# A minibinder on a transporter from Litorivicinus lipolyticus

The binder covered a surface formed by the target's leucine-rich N-terminal loop, the short helix after it, and a neighbouring patch with an exposed arginine. The target was a transporter from Litorivicinus lipolyticus, possibly a single domain of it, and the binder was a 65-residue minibinder with two helices.

Target sequence: MLLGLDPRLSPDLLHALASMGHGDSIALVDANYPAAAQATRLICARGFGLIDALQAVQSLLPLESASMPNAERPIHQKIQQCCKISVAPLPDSEFYSAVRGCFAIVATGAPELYGNVVLTKAAIGS

Starting binder: GSASLDPYESEEEYEESKEELEEIFDEFEARGIFPSDDRELIEEFYRKLEEAFRKYGIEVEFEAN

This is the structural model for those sequences.
Amino acid sequence: MLLGLDPRLSPDLLHALASMGHGDSIALVDANYPAAAQATRLICARGFGLIDALQAVQSLLPLESASMPNAERPIHQKIQQCCKISVAPLPDSEFYSAVRGCFAIVATGAPELYGNVVLTKAAIGS
Amino acid sequence: GSASLDPYESEEEYEESKEELEEIFDEFEARGIFPSDDRELIEEFYRKLEEAFRKYGIEVEFEAN
């Protein structure tokens, strides 16, 4: 039996996910990313790896699209395997522009270089 | 941007709403919800979260599997 609400969802992360509108995005970034300097809303999840954060977020957030850096590292295979939808690999300039435009950035403790993913919220009930 | 704050009139209101959720989490953490299989406690927690969001027109549903 599962508890329904994923226990990795902190109050600030849950609040951000629920507050996002259709078409808003959230970024999950690795420990090397300069999240604090760039985030409109910074969420700290330093106790979690990237895949943990992705599992927690997608348990609540309905996904319309997802993207990641086109770096073809093992972490990117894991992101694709974990994510409920296809994850588009994007060129760096396009991907990191998308990160900077997100509703929020989740700063994870992930050690993997380029261990980043952007998730876009789908419309509910359509 | 400001369009991202449609349920809230200001960033201050966003932060107020977030603080309310933090208080709800703190209460239920102290009551042992993480982890718990106490259905009544879990349902009370979910109702309080849903009520807090509803103040701002945000509709969420939390379901157990």

All structures here were computed, and each mutation's effect was judged from the predicted interface rather than measured. A script chose the mutations, always in the binder, and each mutant was built on and compared with the running best, initially the starting design.

## The faces against target His15 and Leu14

The first mutant was Ser4Leu + Tyr14Ile + Lys18Ile. Ser4 grazed target Asp24, while in the first helix Tyr14 lay against target His15, Arg41 and Phe103, and Lys18 against Asp12 and His15. It scored far below the running best, with no reliable placement on the target. Losing the broad tyrosine ring may have mattered, but the three effects could not be separated.

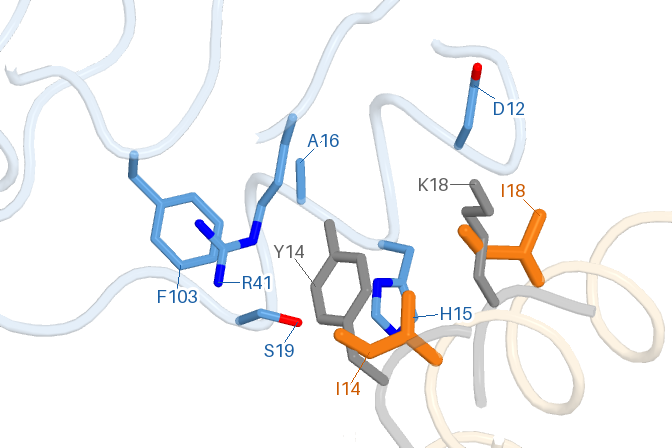
Tyr14Ile and Lys18Ile near target Asp12, His15, Arg41 and Phe103, with old side chains gray, new ones orange and target residues blue. Here and below, any dashes link polar atoms that lie close in one sampled model; some don't hold up in repeat predictions, and the text doesn't count them.

Phe25Leu + Tyr46His + Phe62Val changed three aromatics. Phe25 covered target Ser10, Pro11 and Leu14, Phe62 touched target Leu5 and Leu14, and Tyr46 hydrogen-bonded to the target backbone at Leu3 and Leu5. A much weaker binder was expected, and its position was uncertain. Shrinking all three side chains probably left this hydrophobic patch poorly covered.

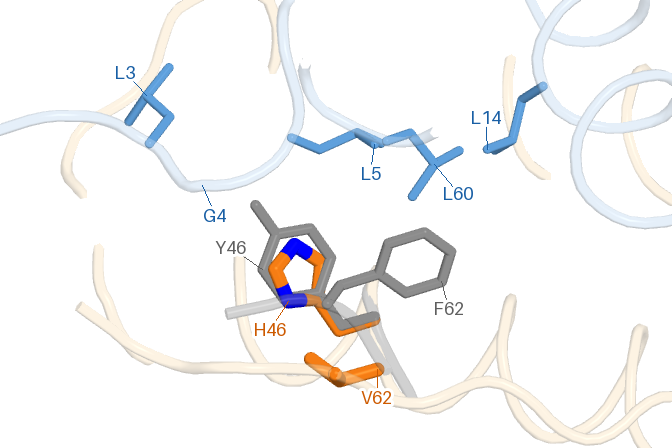
Tyr46His and Phe62Val, laid onto the earlier pose, near target Leu3, Leu5 and Leu14.

Ser4Asn + Leu49Trp altered two marginal contacts, Ser4 with target Asp24 and Leu49, in the second helix, with target Leu5 and Leu14. The mutant scored far lower. Trp49 reached target Leu14 and Asn4 found no lasting partner, but the binder shifted, losing contacts with target Ser10, Pro11 and Ala18. The indole may have been too bulky for its space.

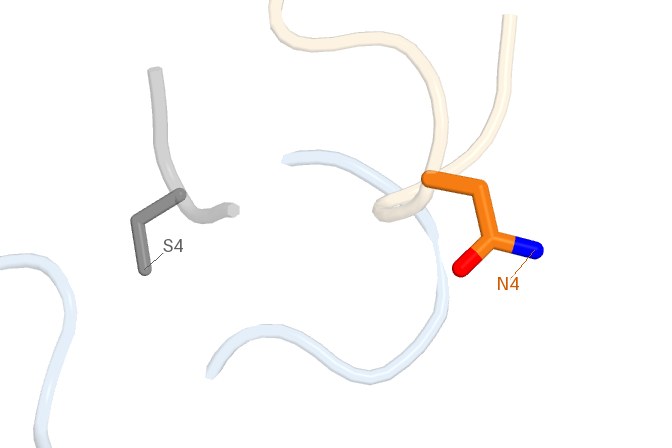
Ser4Asn, with the old binder laid onto the new pose and no target residue close enough to draw.

## Around target Ser19 and Arg41

Tyr8Gln replaced a loop tyrosine that both lay against and hydrogen-bonded to target His15 and Ser19. This mutant was expected to bind far more weakly, and the prediction could not settle on a pose. Glutamine can form hydrogen bonds, but presumably could not replace the ring's flat surface and reach.

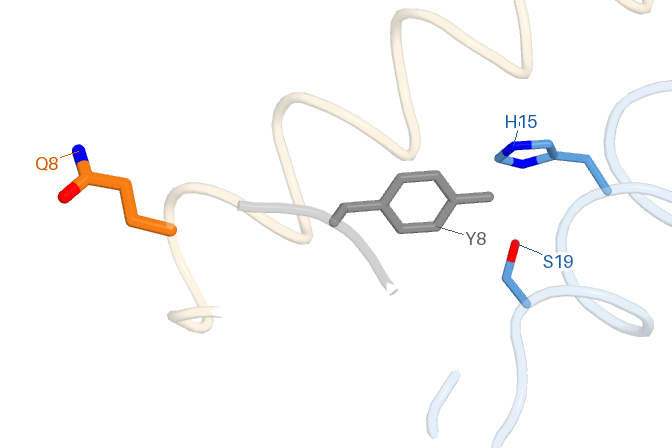
Tyr8Gln, laid onto the earlier pose, beside target His15 and Ser19.

Tyr14Phe removed only the hydroxyl from the ring touching target His15, Arg41 and Phe103. It scored well below the running best, a large drop. Phe14 kept His15 and Arg41 but missed Phe103, and binder Glu11 lost its salt bridge to Arg41. The hydroxyl may have helped organize this corner, though it had no hydrogen bond to the target to explain the size of the effect.

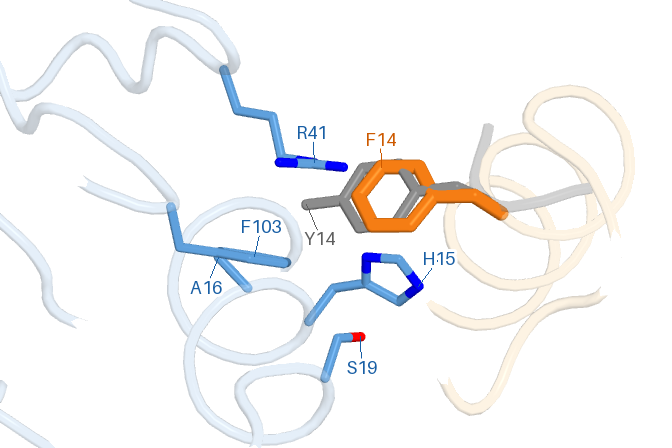
Tyr14Phe among target His15, Arg41 and Phe103.

In Glu11Phe + Asp37Ser, the first mutation replaced the helix residue paired with target Arg41, and the second a loop residue that brushed target Met1. The expectation was a far weaker binder. Neither new side chain held a contact, and the lost salt bridge was the likelier cause.

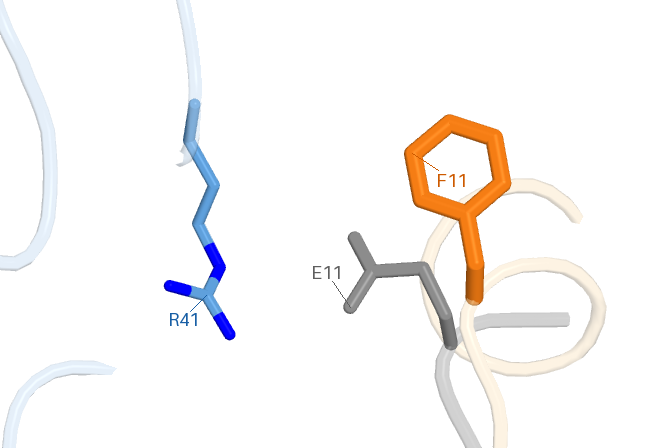
Glu11Phe beside target Arg41.

Ser4Asp + Tyr8Phe + Tyr14Lys changed the serine near target Asp24 and both tyrosines on target His15. It scored far below the running best. Asp4 grazed target Thr40 and Arg41, Phe8 kept only its packing on His15, and Lys14 put a positive charge near Arg41. Binder Asp6 took over the salt bridge from Glu11, which apparently could not offset the repulsion and lost tyrosine contacts.

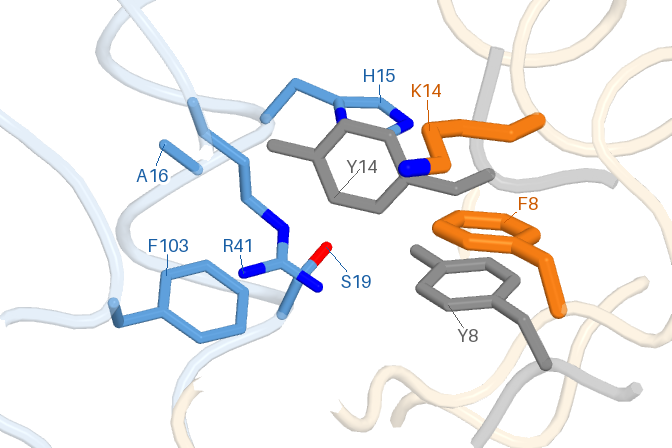
Tyr14Lys and Tyr8Phe near target His15, Ser19, Arg41 and Phe103.

Ile58Leu reshaped a loop side chain resting on target Ala18 and Ser19. The mutant was expected to be a weaker binder. Leu58 only skimmed those residues, and binder Tyr46 lost its hydrogen bond to target Leu3. Isoleucine's branch close to the backbone probably fitted this spot more snugly.

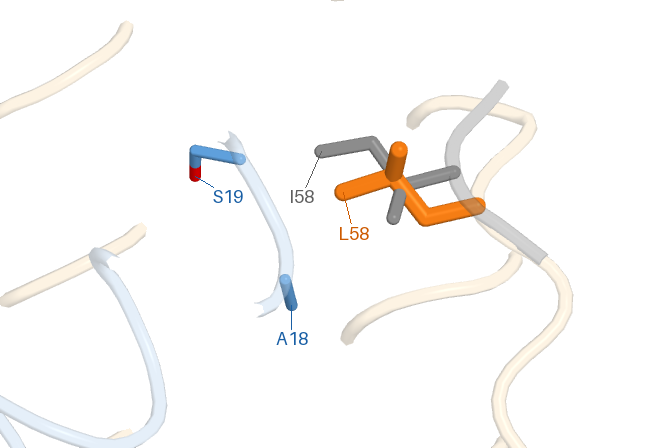
Ile58Leu against target Ala18 and Ser19.

Tyr8Phe alone removed the hydroxyl of the tyrosine bonded to target His15 and Ser19. It scored below the running best. Phe8 still lay on His15 but lost both hydrogen bonds and the Ser19 contact. Since the drop was smaller than with glutamine, ring and hydroxyl each seemed to contribute.

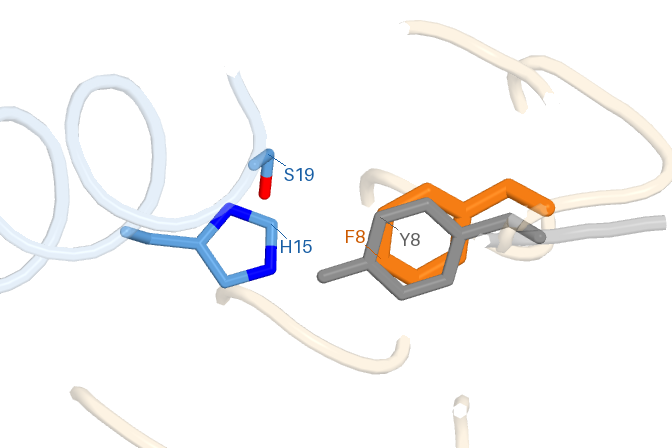
Tyr8Phe beside target His15 and Ser19.

## The first helix along target Pro11 and Asp12

Phe25Asp put an acid in place of the ring covering target Ser10, Pro11 and Leu14. A far weaker binder was expected, and no dependable pose emerged. A short, charged side chain would give up that packing and be costly to bury against proline and leucine.

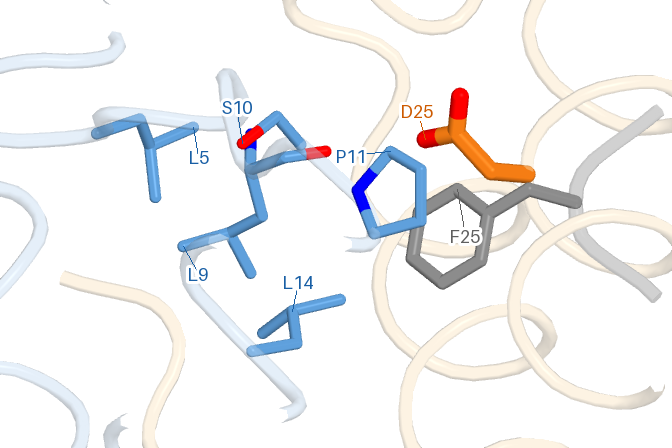
Phe25Asp facing target Ser10, Pro11 and Leu14.

Glu22His changed the residue one turn earlier, which leaned on target Pro11. It scored above the starting design and became the running best. His22 kept Pro11 and added a hydrogen bond to target Asp12. Replacing a negative charge with a hydrogen-bond donor plausibly suited that acidic neighbour.

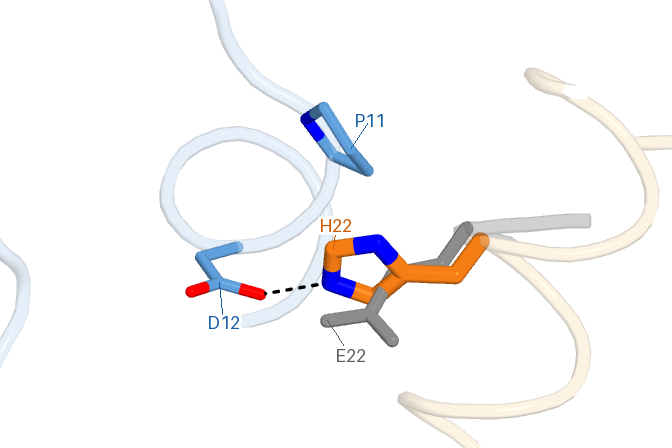
Glu22His beside target Pro11 and Asp12.

Asp6Gly + Lys18Leu changed a loop residue with no lasting target contact and the lysine lying on target Asp12 and His15. The mutant was expected to be a stronger binder, and both mutations were carried forward. Leu18 kept the lysine's contacts, including a backbone hydrogen bond to His15, while Gly6 grazed target Ser19 and Phe103. The binder's N-terminal loop also engaged, with Ala3 on target Thr40, Ser4 bonded to Asp24 and Pro7 on Ser19. Glycine's flexibility may have let the loop settle, although neither mutation was tested alone.

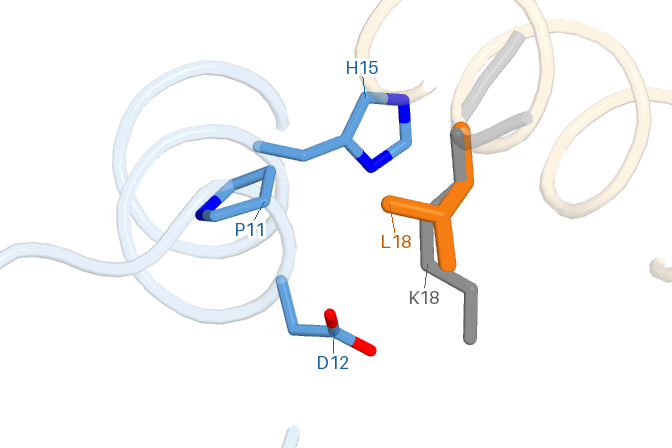
Lys18Leu near target Pro11, Asp12 and His15.

Next came Leu21Ile + Phe25Trp + Ala64Ile. In the running best, Leu21 touched target His15, Phe25 touched Pro11 and Leu14, and Ala64 had no steady partner. This mutant scored higher, and all three mutations were kept. Ile21 added target Pro11, Trp25 added Ser10, and Ile64 reached Leu2, with which binder Asn65 now formed a backbone hydrogen bond. Wider nonpolar coverage probably outweighed the loss of Phe34's contact with target Leu2 and Tyr46's bond to Leu3, but no single mutation could be credited.

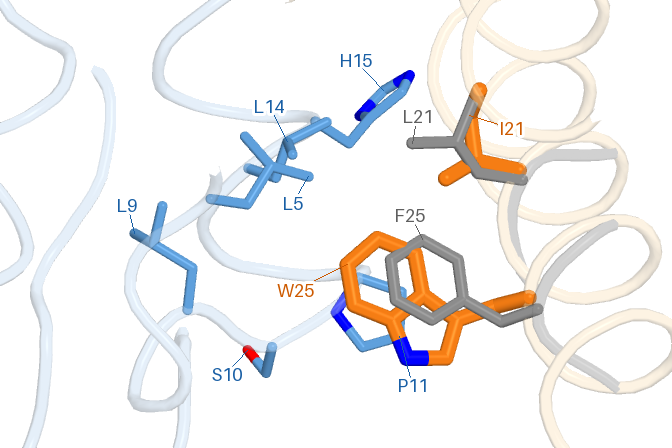
Phe25Trp and Leu21Ile over target Ser10, Pro11, Leu14 and His15.

Tyr8Lys + Leu18Arg + Glu59Asp replaced the tyrosine on target His15 and Ser19, the leucine on Asp12 and His15, and a loop residue with no steady contact. It was expected to bind more weakly than the running best. Arg18 formed a salt bridge with target Asp12, but Lys8 and Asp59 held nothing, and binder Ala3 and Ser4 lost their contacts. Removing Tyr8 likely cost more than the new charge pair returned.

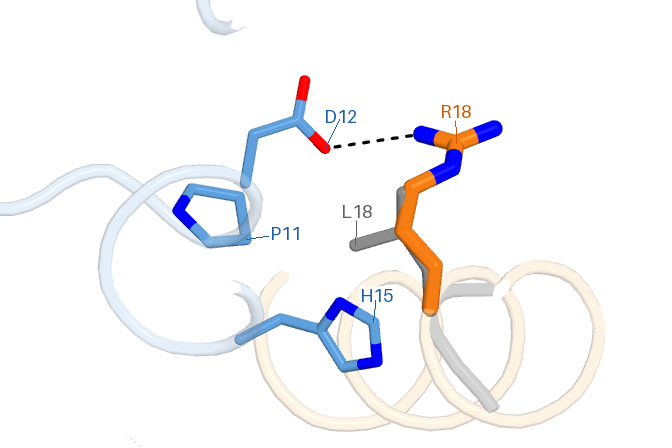
Leu18Arg near target Pro11, Asp12 and His15.

## The flanking loops and the helix faces

Leu5Met changed a binder loop residue in glancing contact with target Arg41 and Phe103. It scored about level with the running best and was not kept. Met5 made the same light contacts, and although binder Pro7 slipped off target Ser19, this peripheral position seemed to accept either side chain.

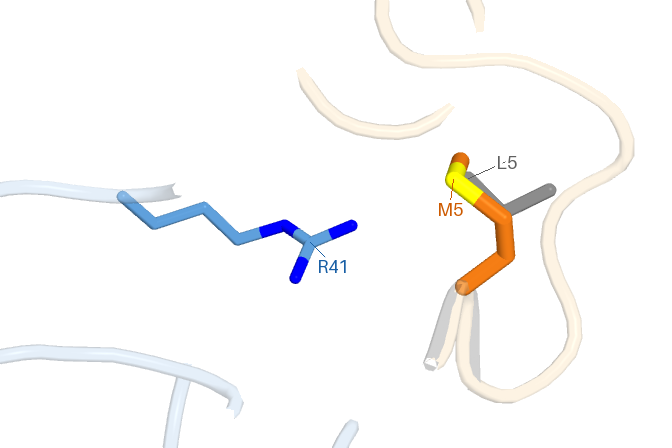
Leu5Met beside target Arg41.

Trp25Ser + Glu63His replaced the indole over target Ser10, Pro11 and Leu14 and a loop residue that brushed target Gly4. The mutant scored far lower. Ser25 reached only Pro11, His63 still just brushed Gly4, and several binder contacts with the target's first three residues were lost. As with aspartate, the small side chain at 25 probably left the patch uncovered.

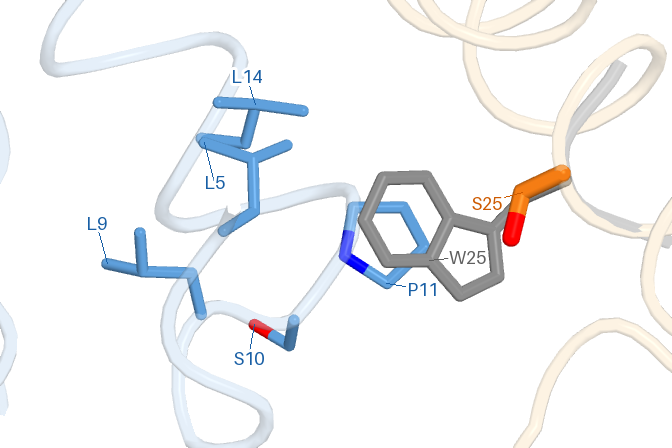
Trp25Ser facing target Ser10, Pro11 and Leu14.

His22Tyr + Asp37Met changed the histidine on target Pro11 and Asp12 and the aspartate grazing target Met1 and Leu2. A weaker binder was expected. Tyr22 kept Pro11 but lost the Asp12 hydrogen bond. Met37 packed against target Leu2 and Leu3 while binder Pro35, Ile42 and Phe45 lost contacts there, so it may merely have displaced existing packing.

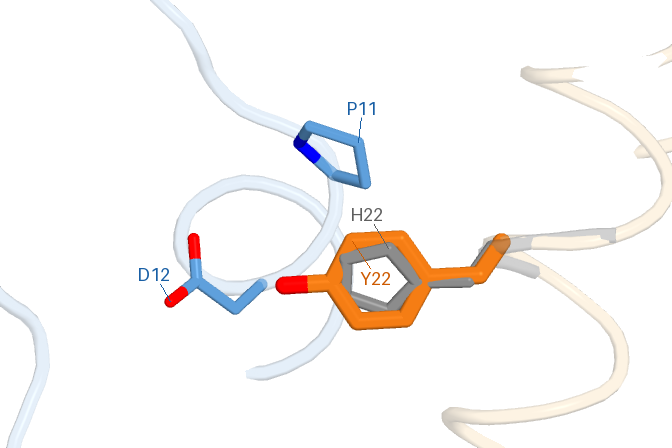
His22Tyr beside target Pro11 and Asp12.

Tyr14Trp + Tyr46Phe altered the tyrosine on target His15, Arg41 and Phe103 and the one that lay on target Leu3 and Leu5 and bonded to the backbone of Gly4 and Leu5. It scored far below the running best. Trp14 added target Ala16, but binder Glu11 again lost Arg41, while Phe46 kept only its packing on Leu5. Either the broken salt bridge or the missing hydrogen bonds could have been responsible.

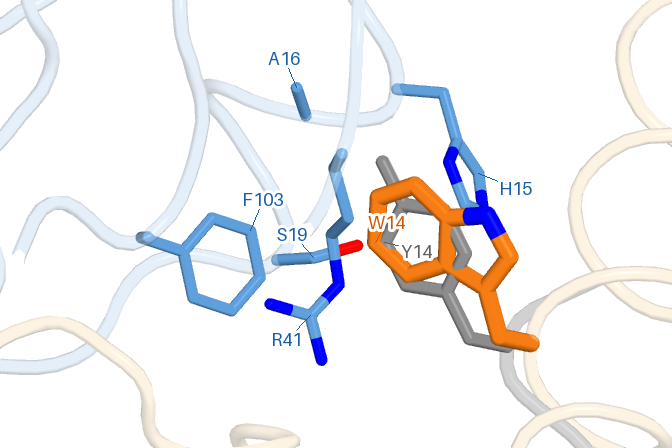
Tyr14Trp among target His15, Ala16, Arg41 and Phe103.

In Pro7Leu + Ser17Gln + Ile21Leu, the proline had rested on target Ser19, the serine had hydrogen-bonded to His15, and the isoleucine had touched Pro11 and His15. The mutant was expected to be a much weaker binder. Leu7 gained target Gly21 and a backbone bond to Ser19, but Gln17 and binder Leu18 lost their hydrogen bonds to His15, and Leu21 lost Pro11. The longer glutamine may have disturbed the close fit around His15.

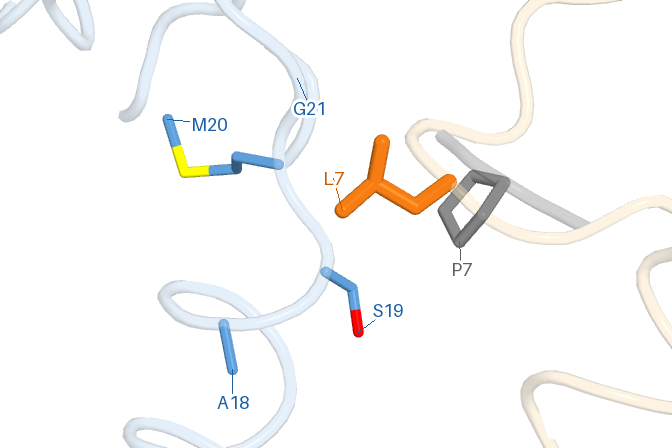
Pro7Leu near target Ala18, Ser19 and Gly21.

## The whole interface

The best design carried Asp6Gly + Lys18Leu + Leu21Ile + Glu22His + Phe25Trp + Ala64Ile. It scored far above the starting design, and its interface was predicted with confidence.

Final binder: GSASLGPYESEEEYEESLEEIHEIWDEFEARGIFPSDDRELIEEFYRKLEEAFRKYGIEVEFEIN

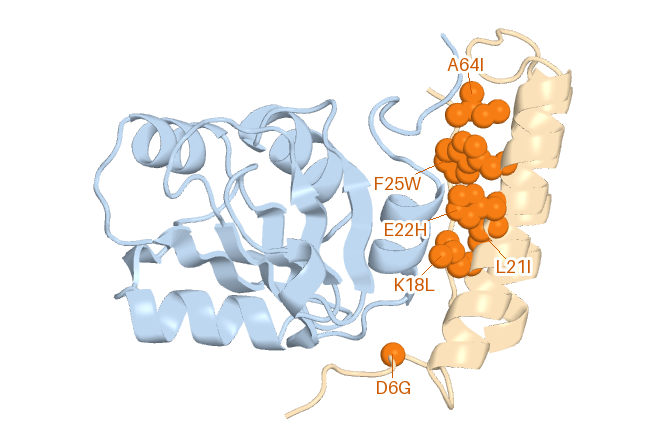
The final complex, with the target pale blue, the binder pale orange and the side chains that differ from the start as orange spheres.

The predictions favored a binder that enclosed target His15 with tyrosines at 8 and 14, a small hydrogen-bonding serine at 17, and nonpolar side chains at 18 and 21. Even phenylalanine fell short at 8 and 14. Target Arg41 was best served by Glu11, Asp12 by histidine at 22, and Ala18 and Ser19 by isoleucine at 58. Target Pro11 and Leu14 called for a large aromatic at 25, while the leucine-rich loop was covered by binder Tyr46, Phe62 and Ile64, with Tyr46 also bonding to its backbone. Glycine at 6 accompanied a better-engaged binder loop.

The predictions argued against small or charged residues at 25 and against losing either tyrosine on target His15. Less certainly, because they came with other mutations, they also disfavored positive charge near target Arg41, extra bulk at 49, and new contacts gained at the cost of existing hydrogen bonds.